Target, the N-terminal domain of a Paenibacillus PadR transcription regulator: MSQHRNHRHKRGDRVGRIQLAILQLLRIEQMHGYQIIKQLEERAEGLYSPSAGTVYPALQELHDKGLIDIDEQKDKKVYFLNENGIKYVQDLGLESDQFWSEWRHRLAWKQSEEFKMLRDELDKWEQELHHAKKQLIRNPARTEELMAILADARKQVSLWTQMDKDTENKV

Starting design, a 64-residue minibinder: MKIDFDKLTLEQKRILMMNVGPSDPIGPDPAGNPTPEQIEAVKKKLDENPELGKEEYKKLILKQ

Modelled complex:
């Protein structure tokens, strides 16, 4: 069954990217929900228009993690960083302008043709790996063959990461 | 300038819940599907505060 996942959160990043963006907004001032959506849209400079279907669960998760609180002012919900949230953002050490510049850069990358091509190729690899693993159930003796293929691919990617030889033109 | 709840999209209902919905941790579905009880609570809140109702109408319908 397809029950993956979550490797991205194990790298010391306790919150997702939209949650981090929300924390950066609330660092400046408290906001109600509509303001959060509009501010994210503004900071994305046309690259992203978040829906309430994305923002509302993110706010709930931040609250569940104890990083934000909700107050009612004139019957409206107002979201703000509590002491834990303030400390969390401070511990990241990112300047506000630097954070938003990197955030926009990542948004632009995720919408690029290069990223789409890479994502498509990775999806194909995932499908092939699922098929190969199922075949090993019936034929475990071939495990070494698959492992050799995967290890070689991993080594090639590691070399590529360390050496940018195909992208350097000194002419 | 009164919100017609029967004509709200799911997105508009979610925005309304984010702004004026119940804050209780036993509150809304995290996927953003407001319950009938939550909708009734907001209706009551807006009926009791017409100025708040006008503010939410501007945000949800007029997108101001």
């Amino acid at each position: 069954m397809s029950q993956h996942r979550n490797h991205r959160h194990k790298r010391g990043d306790r919150v997702g990217r939209i949650q981090l963006a929300i924390l950066q907004l609330l660092r400046i001032e408290q906001m109600h929900g509509y303001q959060i959506i509009k501010q994210l849209e503004e900071r994305a400079e046309g690259l992203y228009s978040p829906s309430a279907g994305t923002v509302y669960p993110a706010l709930q998760e931040l609250h569940d993690k104890g990083l934000i609180d909700i107050d009612e002012q004139k019957d409206k919900k107002v979201y703000f960083l509590n002491e834990n949230g303030i400390k969390y953002v401070q511990d990241l050490g990112l300047e506000s302008d630097q954070f938003w510049s990197e955030w926009r850069h990542r948004l632009a990358w995720k919408q690029s043709e290069e990223f789409k091509m890479l994502r498509d190729e990775l999806d194909k690899w995932e499908q092939e790996l699922h098929h190969a693993k199922k075949q090993l159930i019936r034929n475990p003796a071939r495990t070494e063959e698959l492992m050799a293929i995967l290890a070689d691919a991993r080594k090639q990617v590691s070399l590529w990461t360390q050496m940018d030889k195909d992208t350097e033109n000194k002419v | 300038m009164k919100i017609d709840f029967d004509k709200l999209t799911l997105e508009q209902k979610r925005i309304l819940m984010m702004n004026v919905g119940p804050s209780d941790p036993i509150g809304p579905d995290p996927a953003g599907n407001p319950t009938p009880e939550q909708i009734e609570a907001v209706k009551k809140k807006l009926d009791e505060n017409p100025e708040l109702g006008k503010e939410e109408y501007k945000k949800l319908i007029l997108k101001q």

The site combines a helical face of the target, including G33, Y34, A52, G53 and Y56, with a charge-rich stretch of strands and loop from I70 to Y79. The binder's first helix lies against the helical face and reaches the strands, while its second and third helices meet target E72, D75 and K76. All structures and outcomes here come from a prediction model, and none is a lab measurement.

The first design changes the binder's third helix with L52D, E56F and K59E. L52 rests against target D75 and K76, E56 grazes K76, and K59 lies on target Y34, close to the like charge of K76. It ranks worse, and the model cannot place it with confidence. One possible cause is that D52 replaces a hydrophobic contact with a negative charge beside target D75.

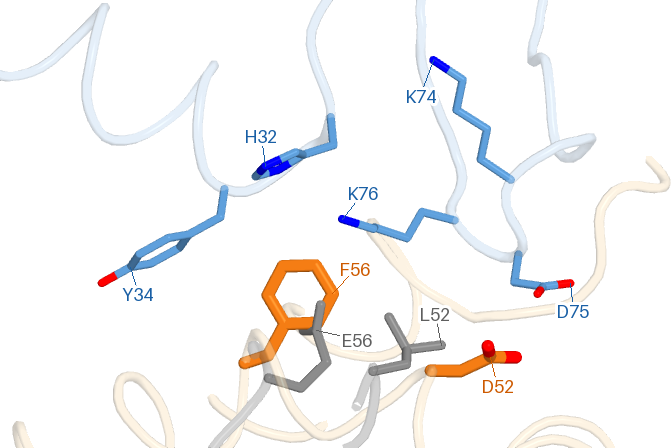
L52D and E56F near target Y34, D75 and K76, with old side chains gray, new ones orange and target residues blue. Here and below, any dashes link polar atoms that lie close in one sampled model; the description keeps to bonds found in a majority of the models.

Next come R14E, K45A and N49F. Binder R14 sits on target A52 and G53, K45 forms a salt bridge with target E72 and a hydrogen bond to the D75 backbone, and N49 brushes D75. Computed binding goes down sharply, with no reliable pose. Alanine can make neither of the lysine's polar bonds, which may explain part of the loss.

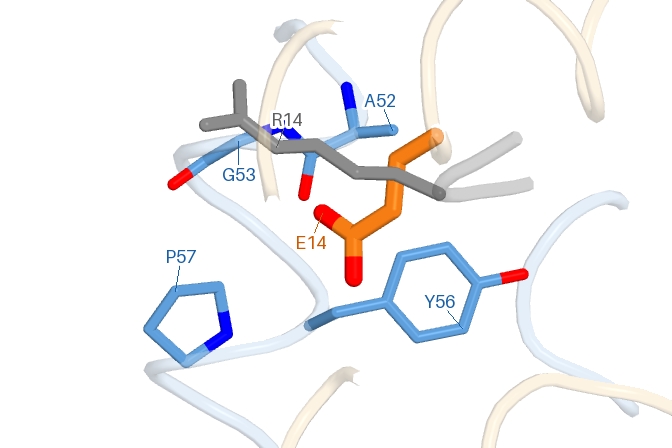
R14E beside target A52, G53, Y56 and P57.

Another design combines M18L, G21Y and E56P. Binder M18 nestles among target G33, I37, A52, V55 and Y56, while G21 only skims target E72 and K77, and E56 skims K76. The result is a large predicted loss and an uncertain placement. Proline could disrupt the third helix and tyrosine could crowd the strands, so leucine cannot be judged separately.

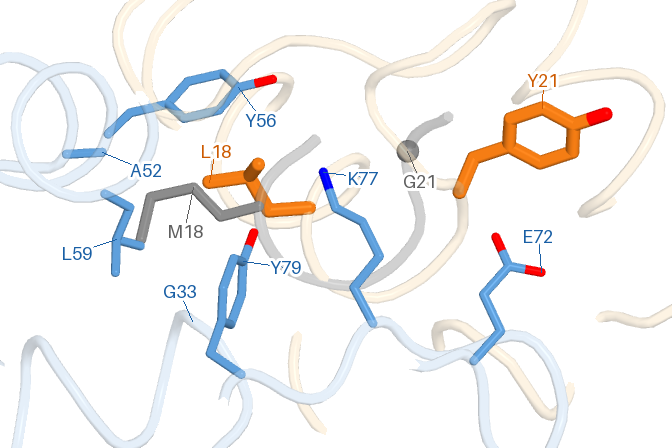
M18L and G21Y, overlaid on the parent's pose, near target Y56, E72, K77 and Y79.

R14Y, M18I and K58E alter the binder residue over target A52 and G53, the methionine in the hydrophobic pocket, and a lysine away from the target. This design ranks better and becomes the parent. Y14 keeps the arginine's contacts and adds target Y56 and P57. I18 reaches target L59 in place of A52 and retains the backbone hydrogen bond to Y79. E58 touches nothing, and binder N19 loses its bond to target G33. A flat ring over small residues and a branched side chain in the pocket plausibly fit more snugly, though the credit cannot be divided.

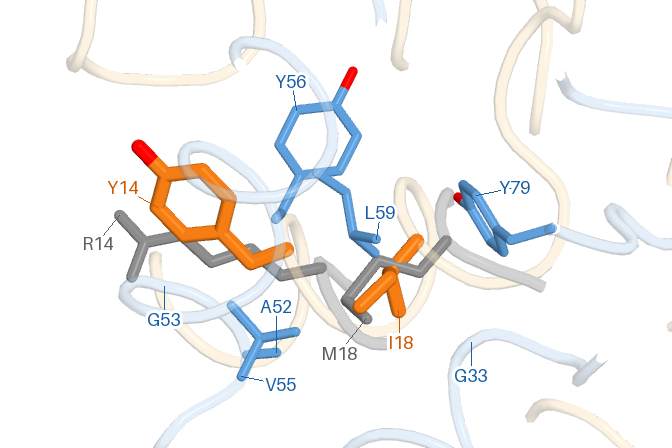
M18I and R14Y among target A52, G53, V55, Y56 and L59.

On this parent, the next changes are S23K, D47E and K63R. Binder S23 hydrogen-bonds to target E72, and the other two have no lasting contact. Predicted binding is greatly reduced, and no dependable pose emerges. The serine's bond is the only direct contact at stake, but that does not establish the cause.

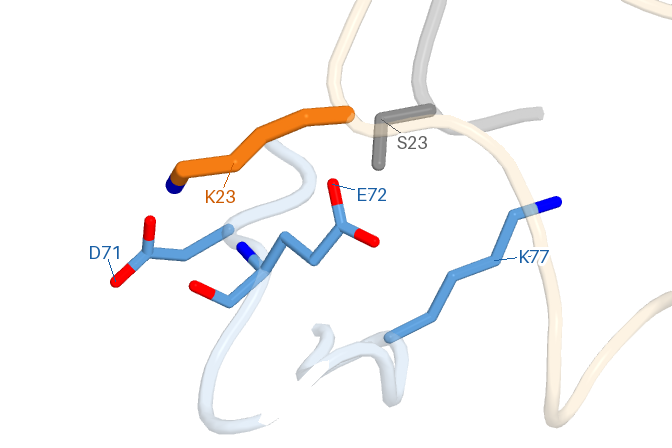
S23K, overlaid on the parent's pose, near target D71, E72 and K77.

S23K and K63R are then paired with A41V, again replacing the serine bonded to target E72 and two binder residues clear of the target. The design ranks far worse. K23 lies against target I70, R63 grazes Y34, and V41 stays out of contact. Elsewhere, binder Y14 loses target P57, I18 loses I37, and K45 loses its bond to the D75 backbone. That suggests a shifted fit, with no clear culprit.

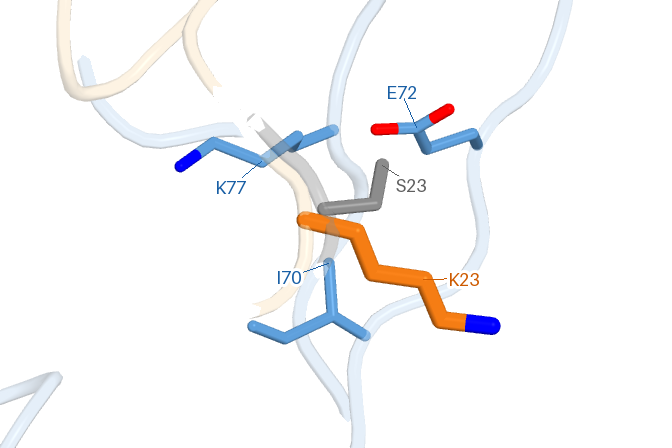
S23K beside target I70, E72 and K77.

The following design carries E11V, D29E and E55R. Binder E11 covers target S51 and A52 and hydrogen-bonds to the backbone of A52 and G53. E55 forms a salt bridge with target K76, and D29 has no steady partner. The modelled interface deteriorates badly, leaving the pose unresolved. Valine's side chain cannot accept hydrogen bonds and arginine should repel K76, so either could be responsible.

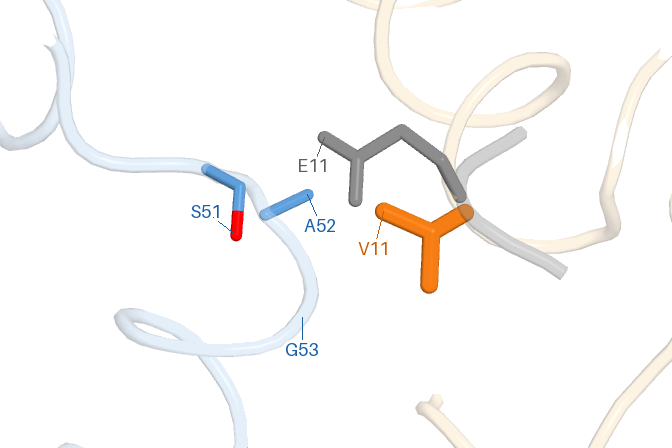
E11V next to target S51, A52 and G53.

With I15V, L52Y and E55Q, the changes fall on binder I15, which touches target A52, and on the leucine and glutamate that meet target K76. Computed binding drops steeply, and the model settles on no convincing arrangement. Neutral glutamine gives up the salt bridge, and tyrosine may be too bulky against target D75 and K76.

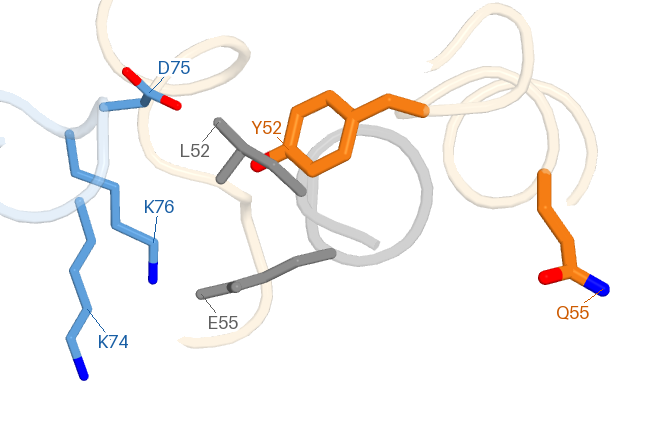
L52Y and E55Q, overlaid on the parent's pose, near target K74, D75 and K76.

E11Q, I15Y and K59N replace the binder's glutamate at target S51 to G53, its isoleucine on A52 and its lysine on Y34. A large predicted loss follows. Q11 keeps the backbone hydrogen bonds but no longer packs against S51 and A52, Y15 moves to target I37, and N59 leaves Y34. Binder I18 trades target I37 for A52, N19 gains G33, and Y14 loses P57. The larger ring at 15 may be repositioning the first helix while the third loses a foothold.

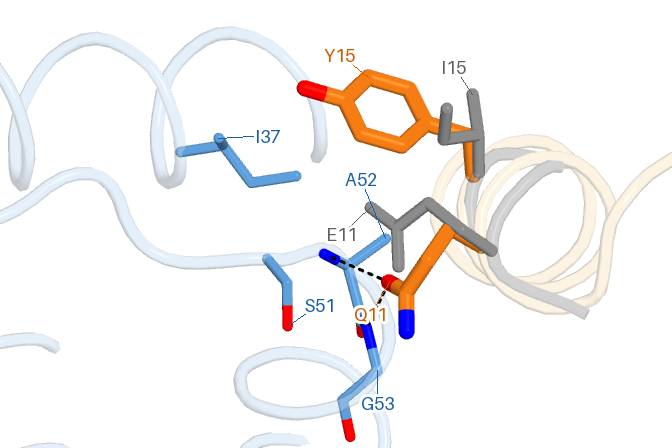
E11Q and I15Y near target I37, S51, A52 and G53.

I18F, S23T and K59R come next. Binder I18 fills the pocket by target V55, Y56 and L59, S23 bonds to E72, and K59 lies on Y34. This combination ranks far below the parent and has no trustworthy pose. Phenylalanine may overfill a pocket that accommodates methionine and isoleucine, though it is not tested alone.

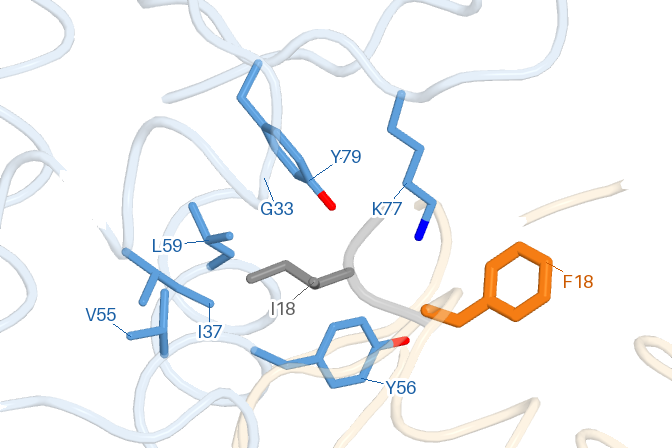
I18F, overlaid on the parent's pose, among target G33, I37, V55, Y56 and L59.

Now S23K is combined with D29N and G53Q. Of these binder residues, only S23 has a steady contact, its bond to target E72. Predicted binding is improved, and this becomes the parent. K23 stretches along target I70, D71 and E72, N29 and Q53 stay off the target, and binder I18 exchanges I37 for A52. Lysine's long, positively tipped chain seems suited to this acidic strand. Yet it also appears in two heavy predicted losses, so its companions evidently matter, in ways the contacts do not explain.

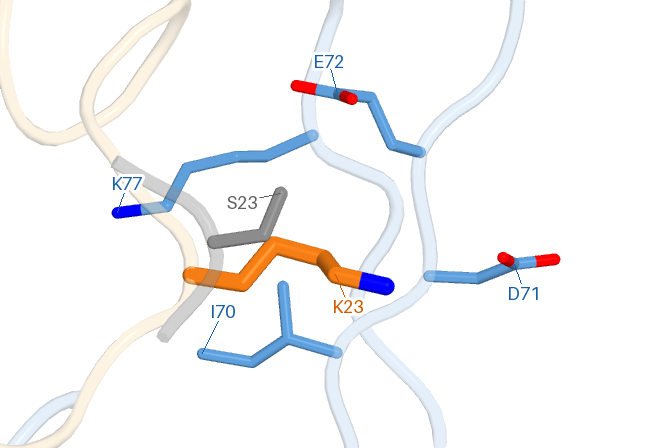
S23K along target I70, D71 and E72.

The next set is D24E, K59I and K63R. Binder D24 is out of contact, K59 lies on target Y34 near K76, and K63 in this parent forms a salt bridge with target E41. Computed binding goes up, and all three changes are carried forward. I59 keeps the Y34 contact without a positive charge near K76, R63 keeps the salt bridge and adds packing against Y34, and E24 has no partner. Better coverage of the ring and less repulsion probably help, although K63R also appears in earlier predicted losses.

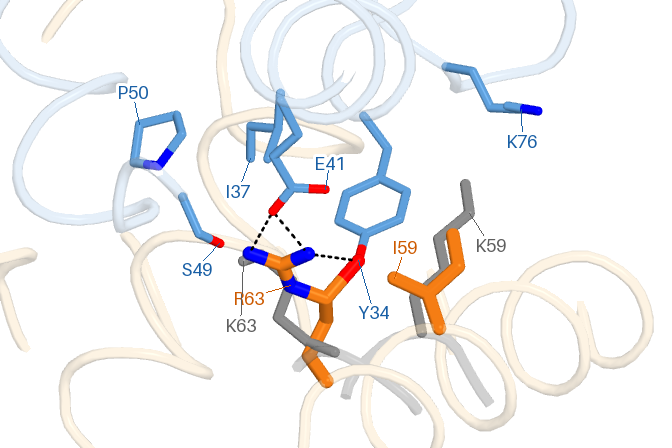
K63R and K59I around target Y34, E41 and K76.

P25E, E55L and I59K then replace a binder loop proline with no target contact, the glutamate paired with target K76, and the isoleucine on Y34. The modelled interface deteriorates severely, and the placement is uncertain. Earlier parents tolerate K59, but here its charge returns just as the salt bridge to K76 disappears, a likely poor combination.

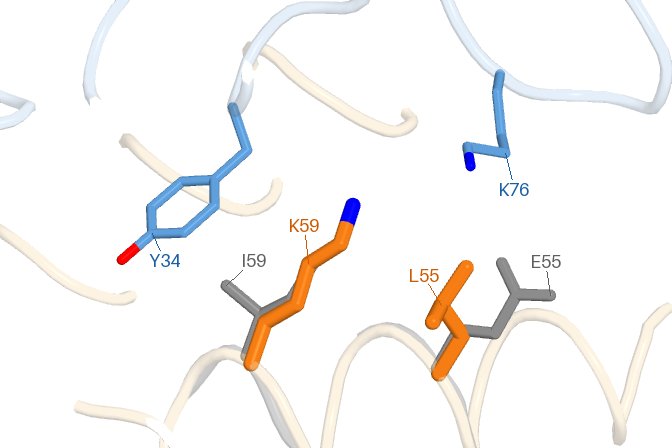
I59K and E55L, overlaid on the parent's pose, near target Y34 and K76.

A31D, A41V and D47E involve binder A31, which just brushes target P57, and two second-helix residues away from the interface. Predicted binding is essentially unchanged, so the parent stays. None of the new side chains holds a target contact. Their tolerance here suggests that A41V and D47E are not by themselves behind the earlier losses.

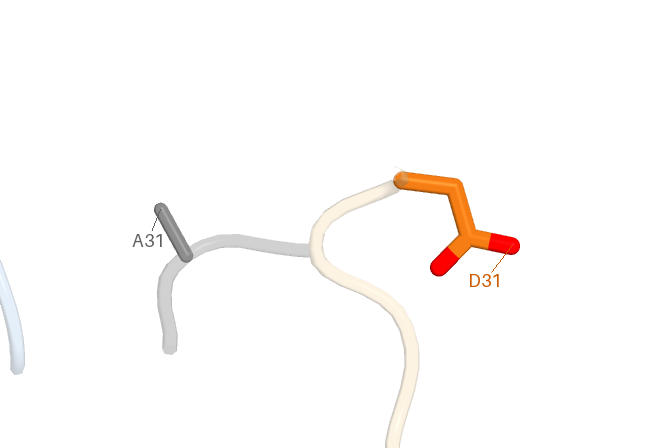
A31D, with the parent overlaid on the new pose and no target residue near enough to draw.

Another design makes E11Q, P22L and K23R. Binder E11 engages target S51 to G53, the backbone of P22 hydrogen-bonds to target K77, and K23 rests on I70 and D71. It ranks much worse, without a credible pose. Both designs containing E11Q fare poorly, hinting that the charge matters, but removing the proline could also loosen the loop.

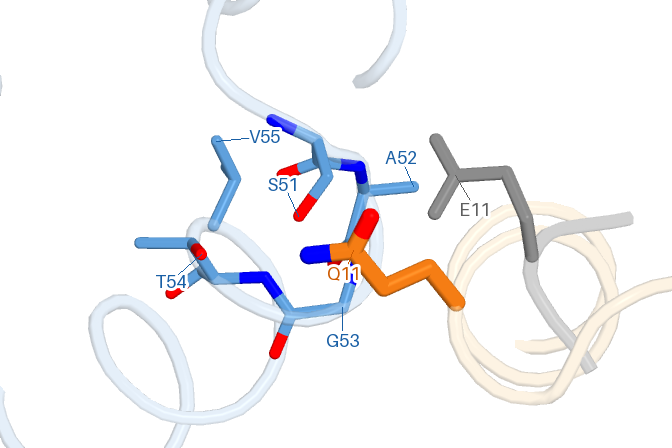
E11Q, overlaid on the parent's pose, beside target S51, A52 and G53.

A41V and D47E are also tried with E56L, all at binder positions lacking steady target contacts in the parent. The design ranks about level and is not kept. The new residues remain off the target, while binder E55 gains packing against target K76 and I18 loses A52. These small adjustments appear to matter little.

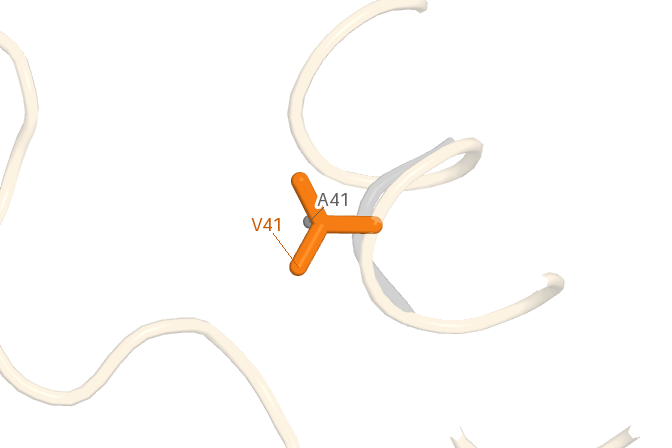
A41V, with no target residue near enough to draw.

The best design overall is the parent carrying R14Y, M18I, S23K, D24E, D29N, G53Q, K58E, K59I and K63R. It ranks far better than the start, and its interface is predicted with confidence.

Its sequence: MKIDFDKLTLEQKYILMINVGPKEPIGPNPAGNPTPEQIEAVKKKLDENPELQKEEYEILILRQ

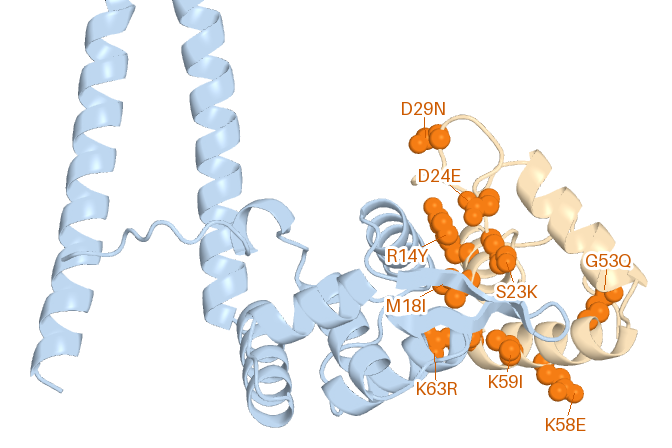
The final complex, with the target pale blue, the binder pale orange and side chains that differ from the start as orange spheres.

The predictions favor a first helix that fits closely against the target's helical face: glutamate at 11 for the backbone of target A52 and G53, an aromatic ring at 14 reaching Y56, and a medium-sized hydrophobic residue at 18 by V55 and L59. Binder positions 17 to 22 add backbone hydrogen bonds to target K77 and Y79.

Around that core, they favor complementary charges: binder K45 for target E72, E55 for K76, R63 for E41 and, in the right company, K23 along the acidic strand. Leucine at 52 lies against target D75 and K76, and isoleucine at 59 covers Y34 without adding charge.

Since every change is tested in a group, the warnings are inferences. The predictions argue against replacing binder E11, K45 or E55, adding bulky rings at 15, 18 or 52, and putting proline into the third helix.